Client: An arginine on one of the target's helices meets both CDR1 and CDR3 of my nanobody. The target is a PARP-type domain-containing protein from candidate-phyla bacteria, possibly a single domain of it.

Target: MDEHTLREKARSVLHNGKLPNRRPDRTWGGPGVGAACAICDLPVARDQMEFEIQFVRDGDSPGLDKYHVHIRCFAAWELERKRDEH

Starting nanobody: ELQLVESGGGLVQAGGSLTVSCAASGFTISDVITGWSRQAPGKERELVAMIIPDGSTAYADTVEGRFTISRDNAKNTLYLQMNSLKPEDTAMYYCVAFPDADDEDDLDDYYYWGQGTQVTVSG

Here is the predicted structure of the unmutated complex.
């Protein structure tokens, strides 16, 4: 998948609220586990590398939200998120 | 021919610092996503740091605040500065590169790594 398409998917995820529009609270890098990438919806295969990004929720509904992402998808999402920050 | 050669590993005391280096040939490191992965005996590989072509970086939680990835584009060399080292940082450290795949259905379907450099943290 080319960078233009990845940037478009990252932008969509950023605007539709699938991922929080902020830096992850925790990031863990390692081999893929077959989970669907939060950005492109394709699996992160076990012979690929992934980031597992984590967001802490507090307040009325405390918890930990975990997402799996391809390395290239994460990079595209970071670039789009940085463009939107002030 | 893509080649990545790590160096600079060694024995260091807990709380100490060490810089490992990766000399790349066969491609330009500033054109692709590059990073550092590590593997301790009996454990899975862990991607600890990456730098993307525009210079932005990301770190695994286990090393953020202690490790810094950087590159010297004139030398085509990637660096990992490791501070506040802990015994759990003991691992073989590999430079990794994630070239752009031209296949529309493939995302990060290839990555390359070198032979590794051993970092051992005592204490």
């Amino acid at each position: 998948m080319d960078e233009h398409t990845l940037r478009e998917k990252a932008r969509s995820v950023l605007h539709n609220g699938k991922l929080p529009n902020r830096r992850p609270d925790r990031t863990w890098g390692g081999p893929g586990v077959g989970a669907a990438c939060a950005i492109c919806d394709l699996p992160v295969a076990r012979d690929q590398m992934e980031f597992e990004i984590q967001f802490v929720r507090d307040g009325d509904s405390p918890g930990l939200d975990k997402y799996h992402v391809h390395i290239r998808c994460f990079a595209a999402w970071e670039l789009e998120r940085k463009r939107d920050e002030h | 021919e893509l080649q990545l050669v790590e160096s600079g590993g060694g024995l260091v005391q807990a709380g100490g610092s060490l810089t490992v280096s990766c000399a790349a040939s066969g491609f330009t490191i500033s054109d692709v996503i590059t990073g550092w992965s590590r593997q301790a005996p009996g454990k899975e590989r862990e991607l600890v740091a990456m730098i993307i072509p525009d210079g932005s970086t990301a770190y695994a939680d286990t090393v953020e605040g202690r490790f810094t990835i950087s590159r010297d584009n004139a030398k085509n060399t990637l660096y990992l500065q490791m501070n506040s080292l802990k015994p759990e940082d003991t691992a073989m450290y590999y430079c990794v590169a994630f070239p752009d795949a031209d296949d529309e259905d493939d995302l990060d379907d290839y990555y390359y790594w070198g032979q590794g450099t051993q970092v051992t943290v005592s204490g």

Consultant: That is the target's Arg72, numbering sequentially along each chain. The nanobody's CDR2 lies along the same helix, while its framework pairs with a target strand. Every structure and binding verdict here is a prediction from a modelled interface, not a measurement.

Client: What does A101N/L107I do in CDR3?

Consultant: It gives a better predicted binder, which becomes the incumbent, the design to beat. Ile107 keeps leucine's contacts with the target's Leu6, Cys40 and His70, and trades Met1 and Gln48 for Leu42, Arg72 and Cys73. Its branching may suit this largely nonpolar patch. Asn101, like alanine, only grazes the target, but this variant cannot separate the two substitutions.

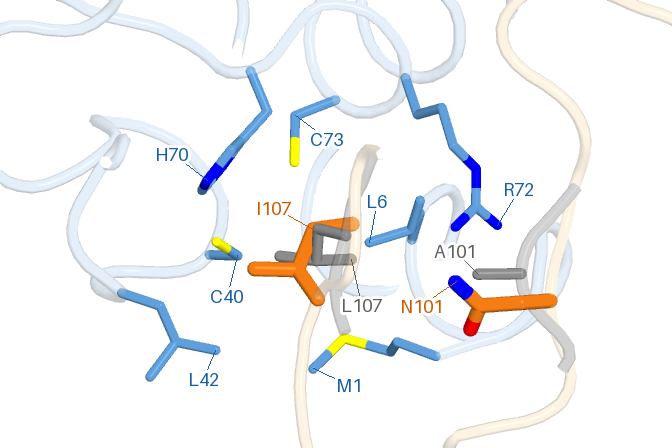
L107I and A101N, with old side chains gray, new ones orange and target residues, including Leu6, Leu42 and Cys73, blue. Here and below, any dashes link polar atoms that lie close in one sampled model; a bond that most other predictions lack is treated as absent in the text.

Client: And D54P/D109P, in CDR2 and CDR3?

Consultant: The pair is predicted to be tolerated, without gain, so the incumbent stays. Pro54 gives up a salt bridge to the target's Lys82, and Pro109 loses hydrogen bonds to the target backbone at Ile71 and Arg72. Those polar links appear dispensable.

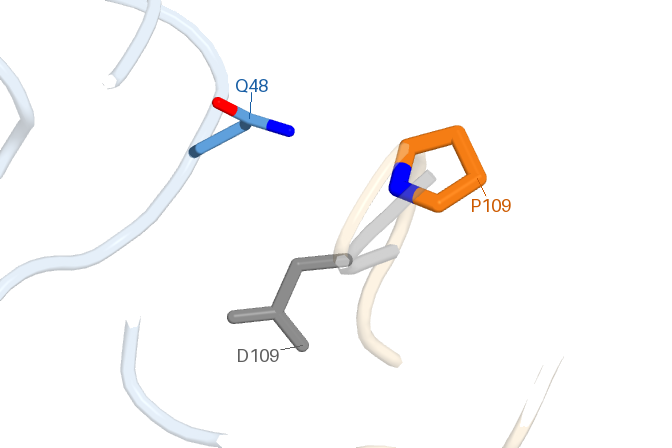
D109P near target Gln48, with the old binder laid onto the new pose.

Client: What about E104V in CDR3?

Consultant: It is a far poorer predicted binder. Glu104 only brushes the target's Met1, yet with valine the nanobody has no reliable placement. The contacts do not explain this.

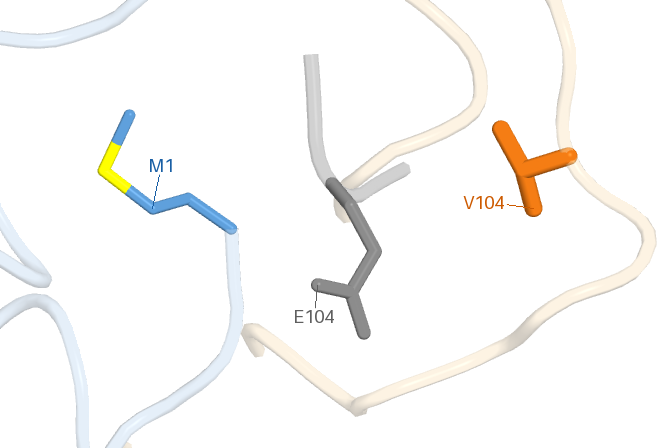
E104V near target Met1, with the variant laid onto the earlier design's pose.

Client: How does Y111Q, late in CDR3, fare?

Consultant: It is predicted to be advantageous and is carried forward. Tyrosine rests against the target's Gln48 and Met49, whereas glutamine hydrogen-bonds to the backbone of neighbouring Asp47. The nanobody's Trp113 now covers Met49, so the slimmer side chain may add a polar link without leaving that methionine bare.

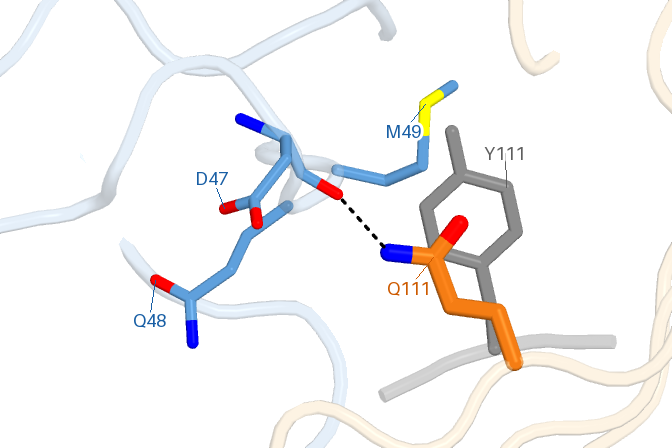
Y111Q beside target Asp47, Gln48 and Met49.

Client: What of I33N/I107V, spanning CDR1 and CDR3?

Consultant: Predicted binding is far poorer. Ile33 lies against the target's Arg72 and Ala75, while polar asparagine meets Ile71 instead. The shorter Val107 loses the target's Leu6 and Leu42. Either loss of nonpolar packing could be responsible.

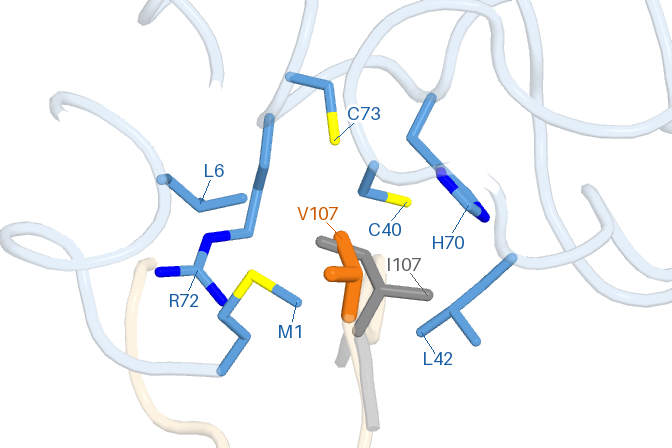
I107V among target residues including Leu6, Leu42, His70 and Cys73.

Client: And I33Y/D106W, in the same loops?

Consultant: That is predicted to be severely damaging. No dependable complex emerges to replace the one in which Ile33 meets the helix and Asp106 pairs its backbone with the target's Met1. Added bulk is a plausible cause, at either position.

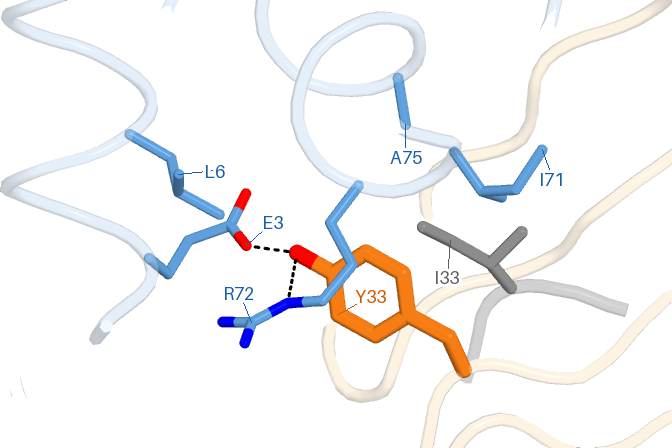
I33Y with target residues including Ile71, Arg72 and Ala75.

Client: What happens with I107L alone?

Consultant: Restoring leucine makes a much poorer predicted binder. It retains the target's Leu42 and His70 but loses Leu6 and Cys73, and the nanobody's Phe98 comes off target Met49. The two side chains are isomers, so shape seems to matter beyond hydrophobicity.

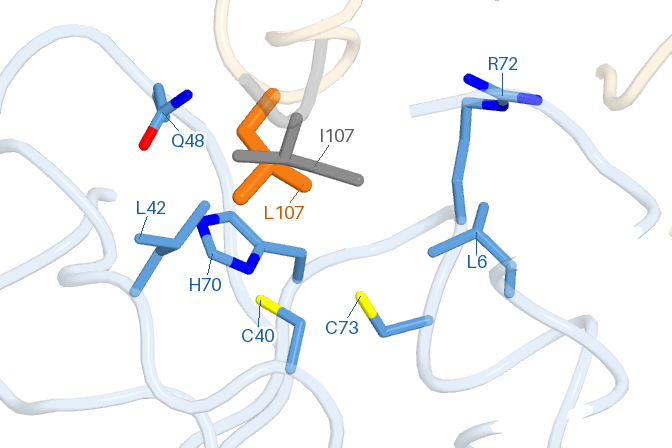
I107L amid target residues including Leu6, Leu42, His70 and Cys73.

Client: And combined, as D100Y/I107L?

Consultant: This is also far poorer than the incumbent in predicted binding. In CDR3, Asp100 forms a salt bridge with the target's Arg72, despite the like charge of target Glu3 nearby. Tyrosine leans on Glu3 and forfeits the bridge. The nanobody shifts, and Leu107 finds no lasting contact. Since I107L is damaging alone, tyrosine's share is unclear.

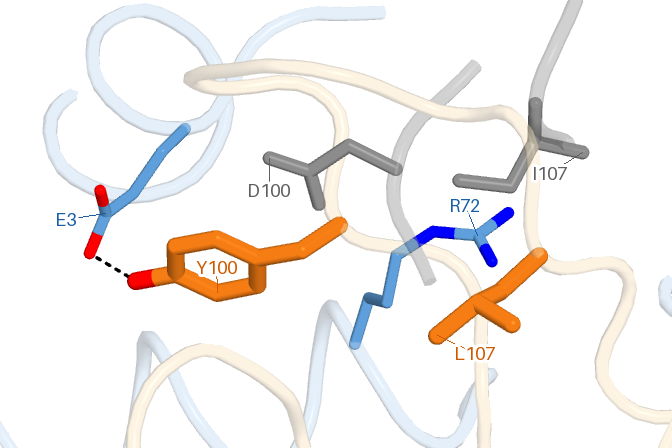
I107L and D100Y with target Glu3 and Arg72, the old binder laid onto the new pose.

Client: How about I52V/D100E?

Consultant: It is a poorer predicted binder. In CDR2, Ile52 spans the target's Ala75 and Leu79, but valine reaches only Ala75. Glu100 keeps the negative charge, yet leaves the target's Arg72 for Asp2, so charge alone does not preserve the bridge.

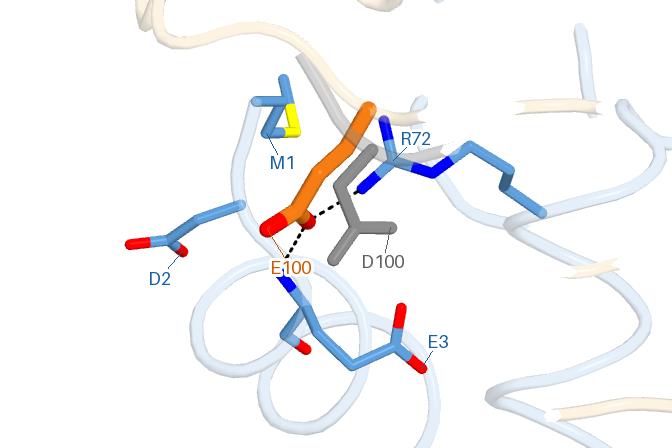
D100E near target Met1, Asp2, Glu3 and Arg72.

Client: What does I52V do by itself?

Consultant: The prediction is heavy damage. The target's Leu79 is again out of reach, suggesting that isoleucine's extra carbon supplies useful packing. Valine alone could thus account for the previous result, though the contacts leave unclear why the pair suffers less.

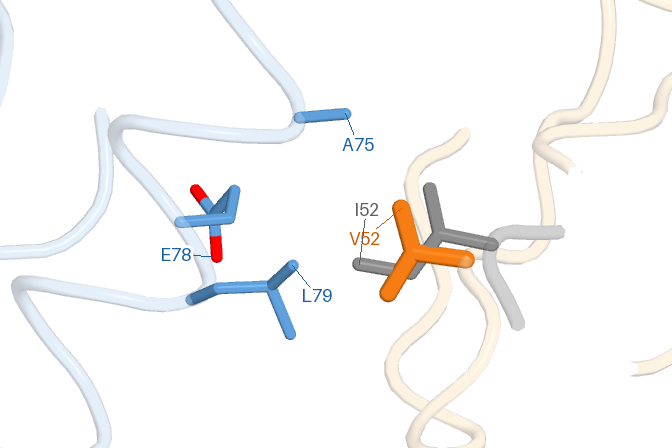
I52V beside target Ala75, Glu78 and Leu79.

Client: And Y59P in CDR2?

Consultant: It is predicted to be damaging. Both residues merely skim the target's Thr27, with proline also near Arg23. The nanobody's Asp108 loses a salt bridge to target Arg72, but local contacts explain little. Proline may strain the backbone leading to the nanobody's Asp61, which pairs with the target strand.

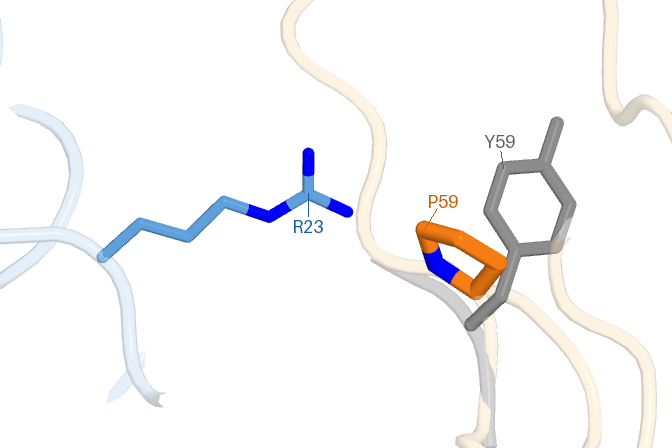
Y59P near target Arg23.

Client: What about A58I next door?

Consultant: This is a better predicted binder and the new incumbent. Alanine touches only the target's Phe74, while isoleucine also reaches Phe51 and Glu78, probably filling space beside the aromatic rings. The nanobody's Asp108 loses its salt bridge here too, so that loss is a weak explanation for other setbacks.

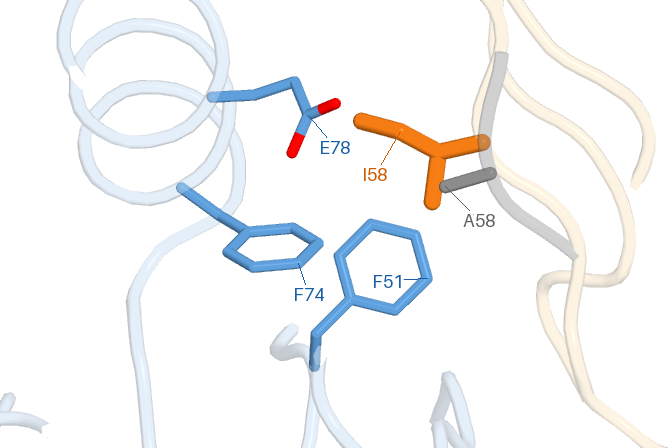
A58I with target Phe51, Phe74 and Glu78.

Client: How does S56T, also in CDR2, compare?

Consultant: Predicted binding is about the same, so serine stays. Threonine keeps the hydrogen bond to the target's Lys82, as its hydroxyl allows, and adds packing there without evident benefit.

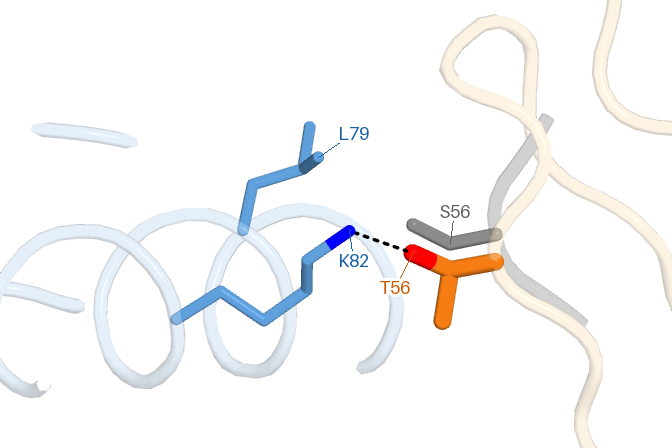
S56T beside target Leu79 and Lys82.

Client: And Y59H?

Consultant: It is predicted to be tolerated, but is not kept. Histidine, like tyrosine, hardly meets the target's Thr27. That fits a problem specific to proline more than a need for tyrosine.

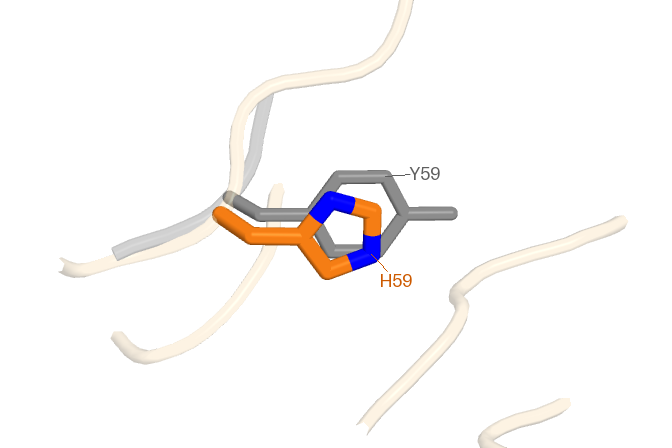
Y59H, with no target residue close enough to draw.

Client: What comes of D108Y in CDR3?

Consultant: It is an equivalent predicted binder, leaving the incumbent in place. Aspartate sits at the fringe of the target's Gln48 and Arg72, and tyrosine at the fringe of Asp47 and Gln48. This position seems peripheral enough to accept a ring.

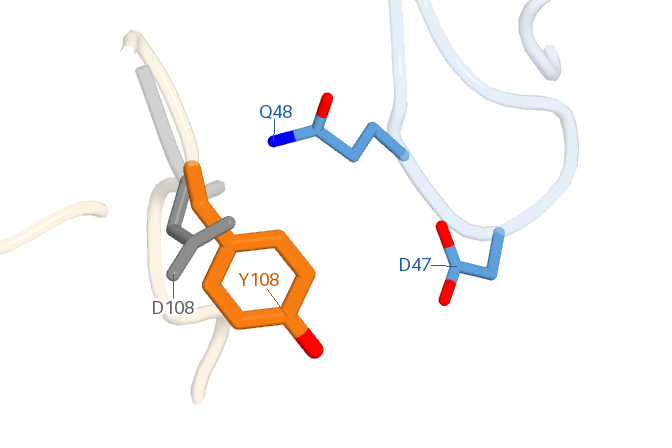
D108Y near target Asp47 and Gln48.

Client: And S56Q/Q111Y?

Consultant: Together they make a poorer predicted binder. Gln56 touches the target's Lys82 without serine's hydrogen bond. Tyr111 returns to the target's Gln48 and Met49, losing the bond to Asp47, and the nanobody's Trp113 leaves Met49. This agrees with the earlier preference for Gln111, although Gln56 may contribute.

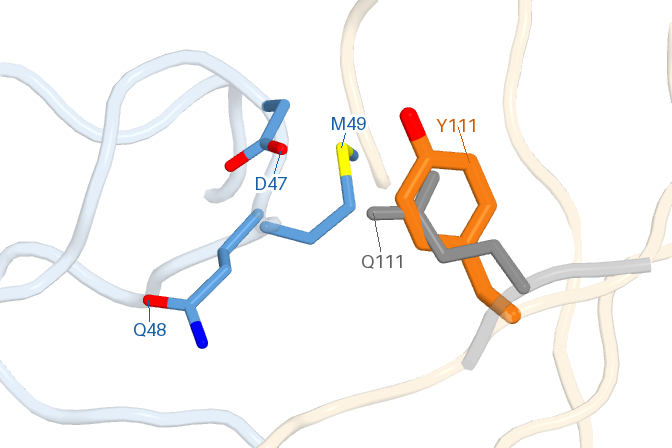
Q111Y beside target Asp47, Gln48 and Met49.

Client: What about D109Q in CDR3?

Consultant: It is predicted to be neutral and is not adopted. Glutamine keeps the hydrogen bond to the target's Met49 backbone, and exchanges contact with Gln48 for packing and a hydrogen bond at Ile71. A negative charge seems unnecessary here.

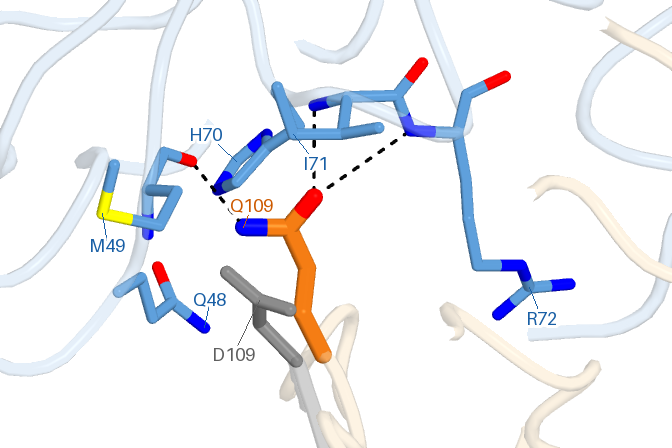
D109Q among target residues including Gln48, Met49 and Ile71.

Client: How does I33Y/I58V fare?

Consultant: It is a far poorer predicted binder. Tyr33 keeps the target's Arg72 and Ala75 and adds a hydrogen bond to Glu3, while Val58 holds Phe74 but loses Phe51 and Glu78. The nanobody's Asp61 and Asn101 also lose hydrogen bonds to the target backbone. Crowding at 33, underfilling at 58, or both could be the cause.

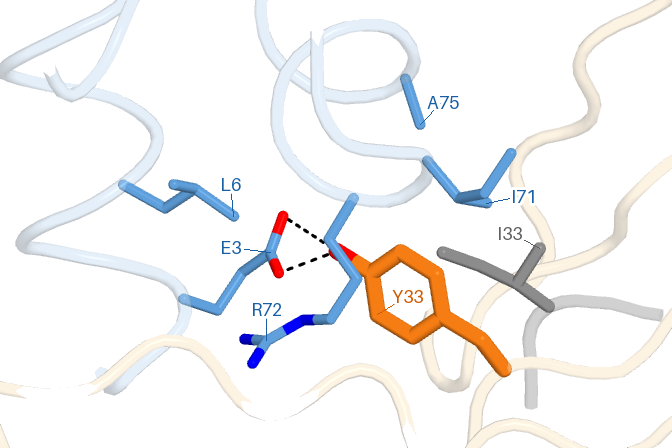
I33Y with target residues including Glu3, Arg72 and Ala75.

Client: And I33F?

Consultant: That substitution is predicted to be strongly damaging. Phenylalanine keeps the target's Ala75 but loses Arg72. Farther off, the nanobody's Asp61 and Ile107 lose hydrogen bonds to target Thr27 and Gln48, respectively. The ring may disturb how the whole nanobody sits.

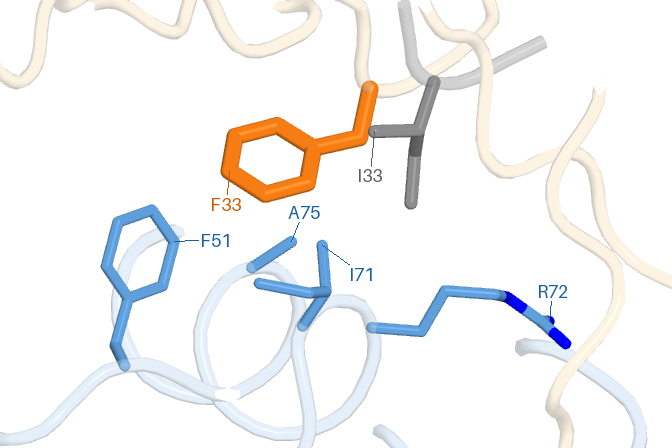
I33F near target Phe51, Ile71, Arg72 and Ala75.

Client: Which design comes out best overall?

Consultant: The one carrying A58I/A101N/L107I/Y111Q, a far better predicted binder than the start, with a confidently modelled interface.

Its sequence: ELQLVESGGGLVQAGGSLTVSCAASGFTISDVITGWSRQAPGKERELVAMIIPDGSTIYADTVEGRFTISRDNAKNTLYLQMNSLKPEDTAMYYCVAFPDNDDEDDIDDYQYWGQGTQVTVSG

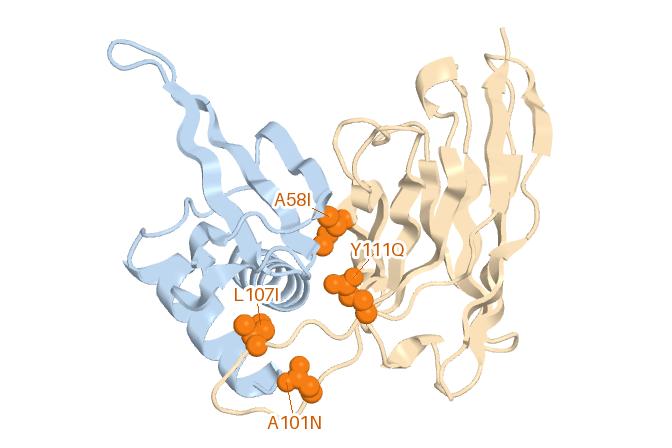
The whole final complex, target pale blue and binder pale orange, with side chains that differ from the start as orange spheres.

Client: So what does this target want from a binder?

Consultant: The predictions favor closely fitted, branched nonpolar side chains. Binder Ile33 lies on target Arg72 and Ala75, binder Ile52 on target Ala75 and Leu79, and binder Ile58 on target Phe51 and Phe74. Binder Ile107 fits among target Leu6, Leu42, His70 and Cys73.

Around these, they favor glutamine at 111, bonding to the target backbone. The modelled interface also includes backbone pairing by the binder's Leu47 and Asp61 and a salt bridge from its Asp100, though no variant isolates those contributions.

They disfavor aromatic rings at 33, valine at 52 or 104, leucine at 107 and proline at 59. Binder positions 54, 108 and 109 appear permissive, with no predicted gain from the substitutions tried.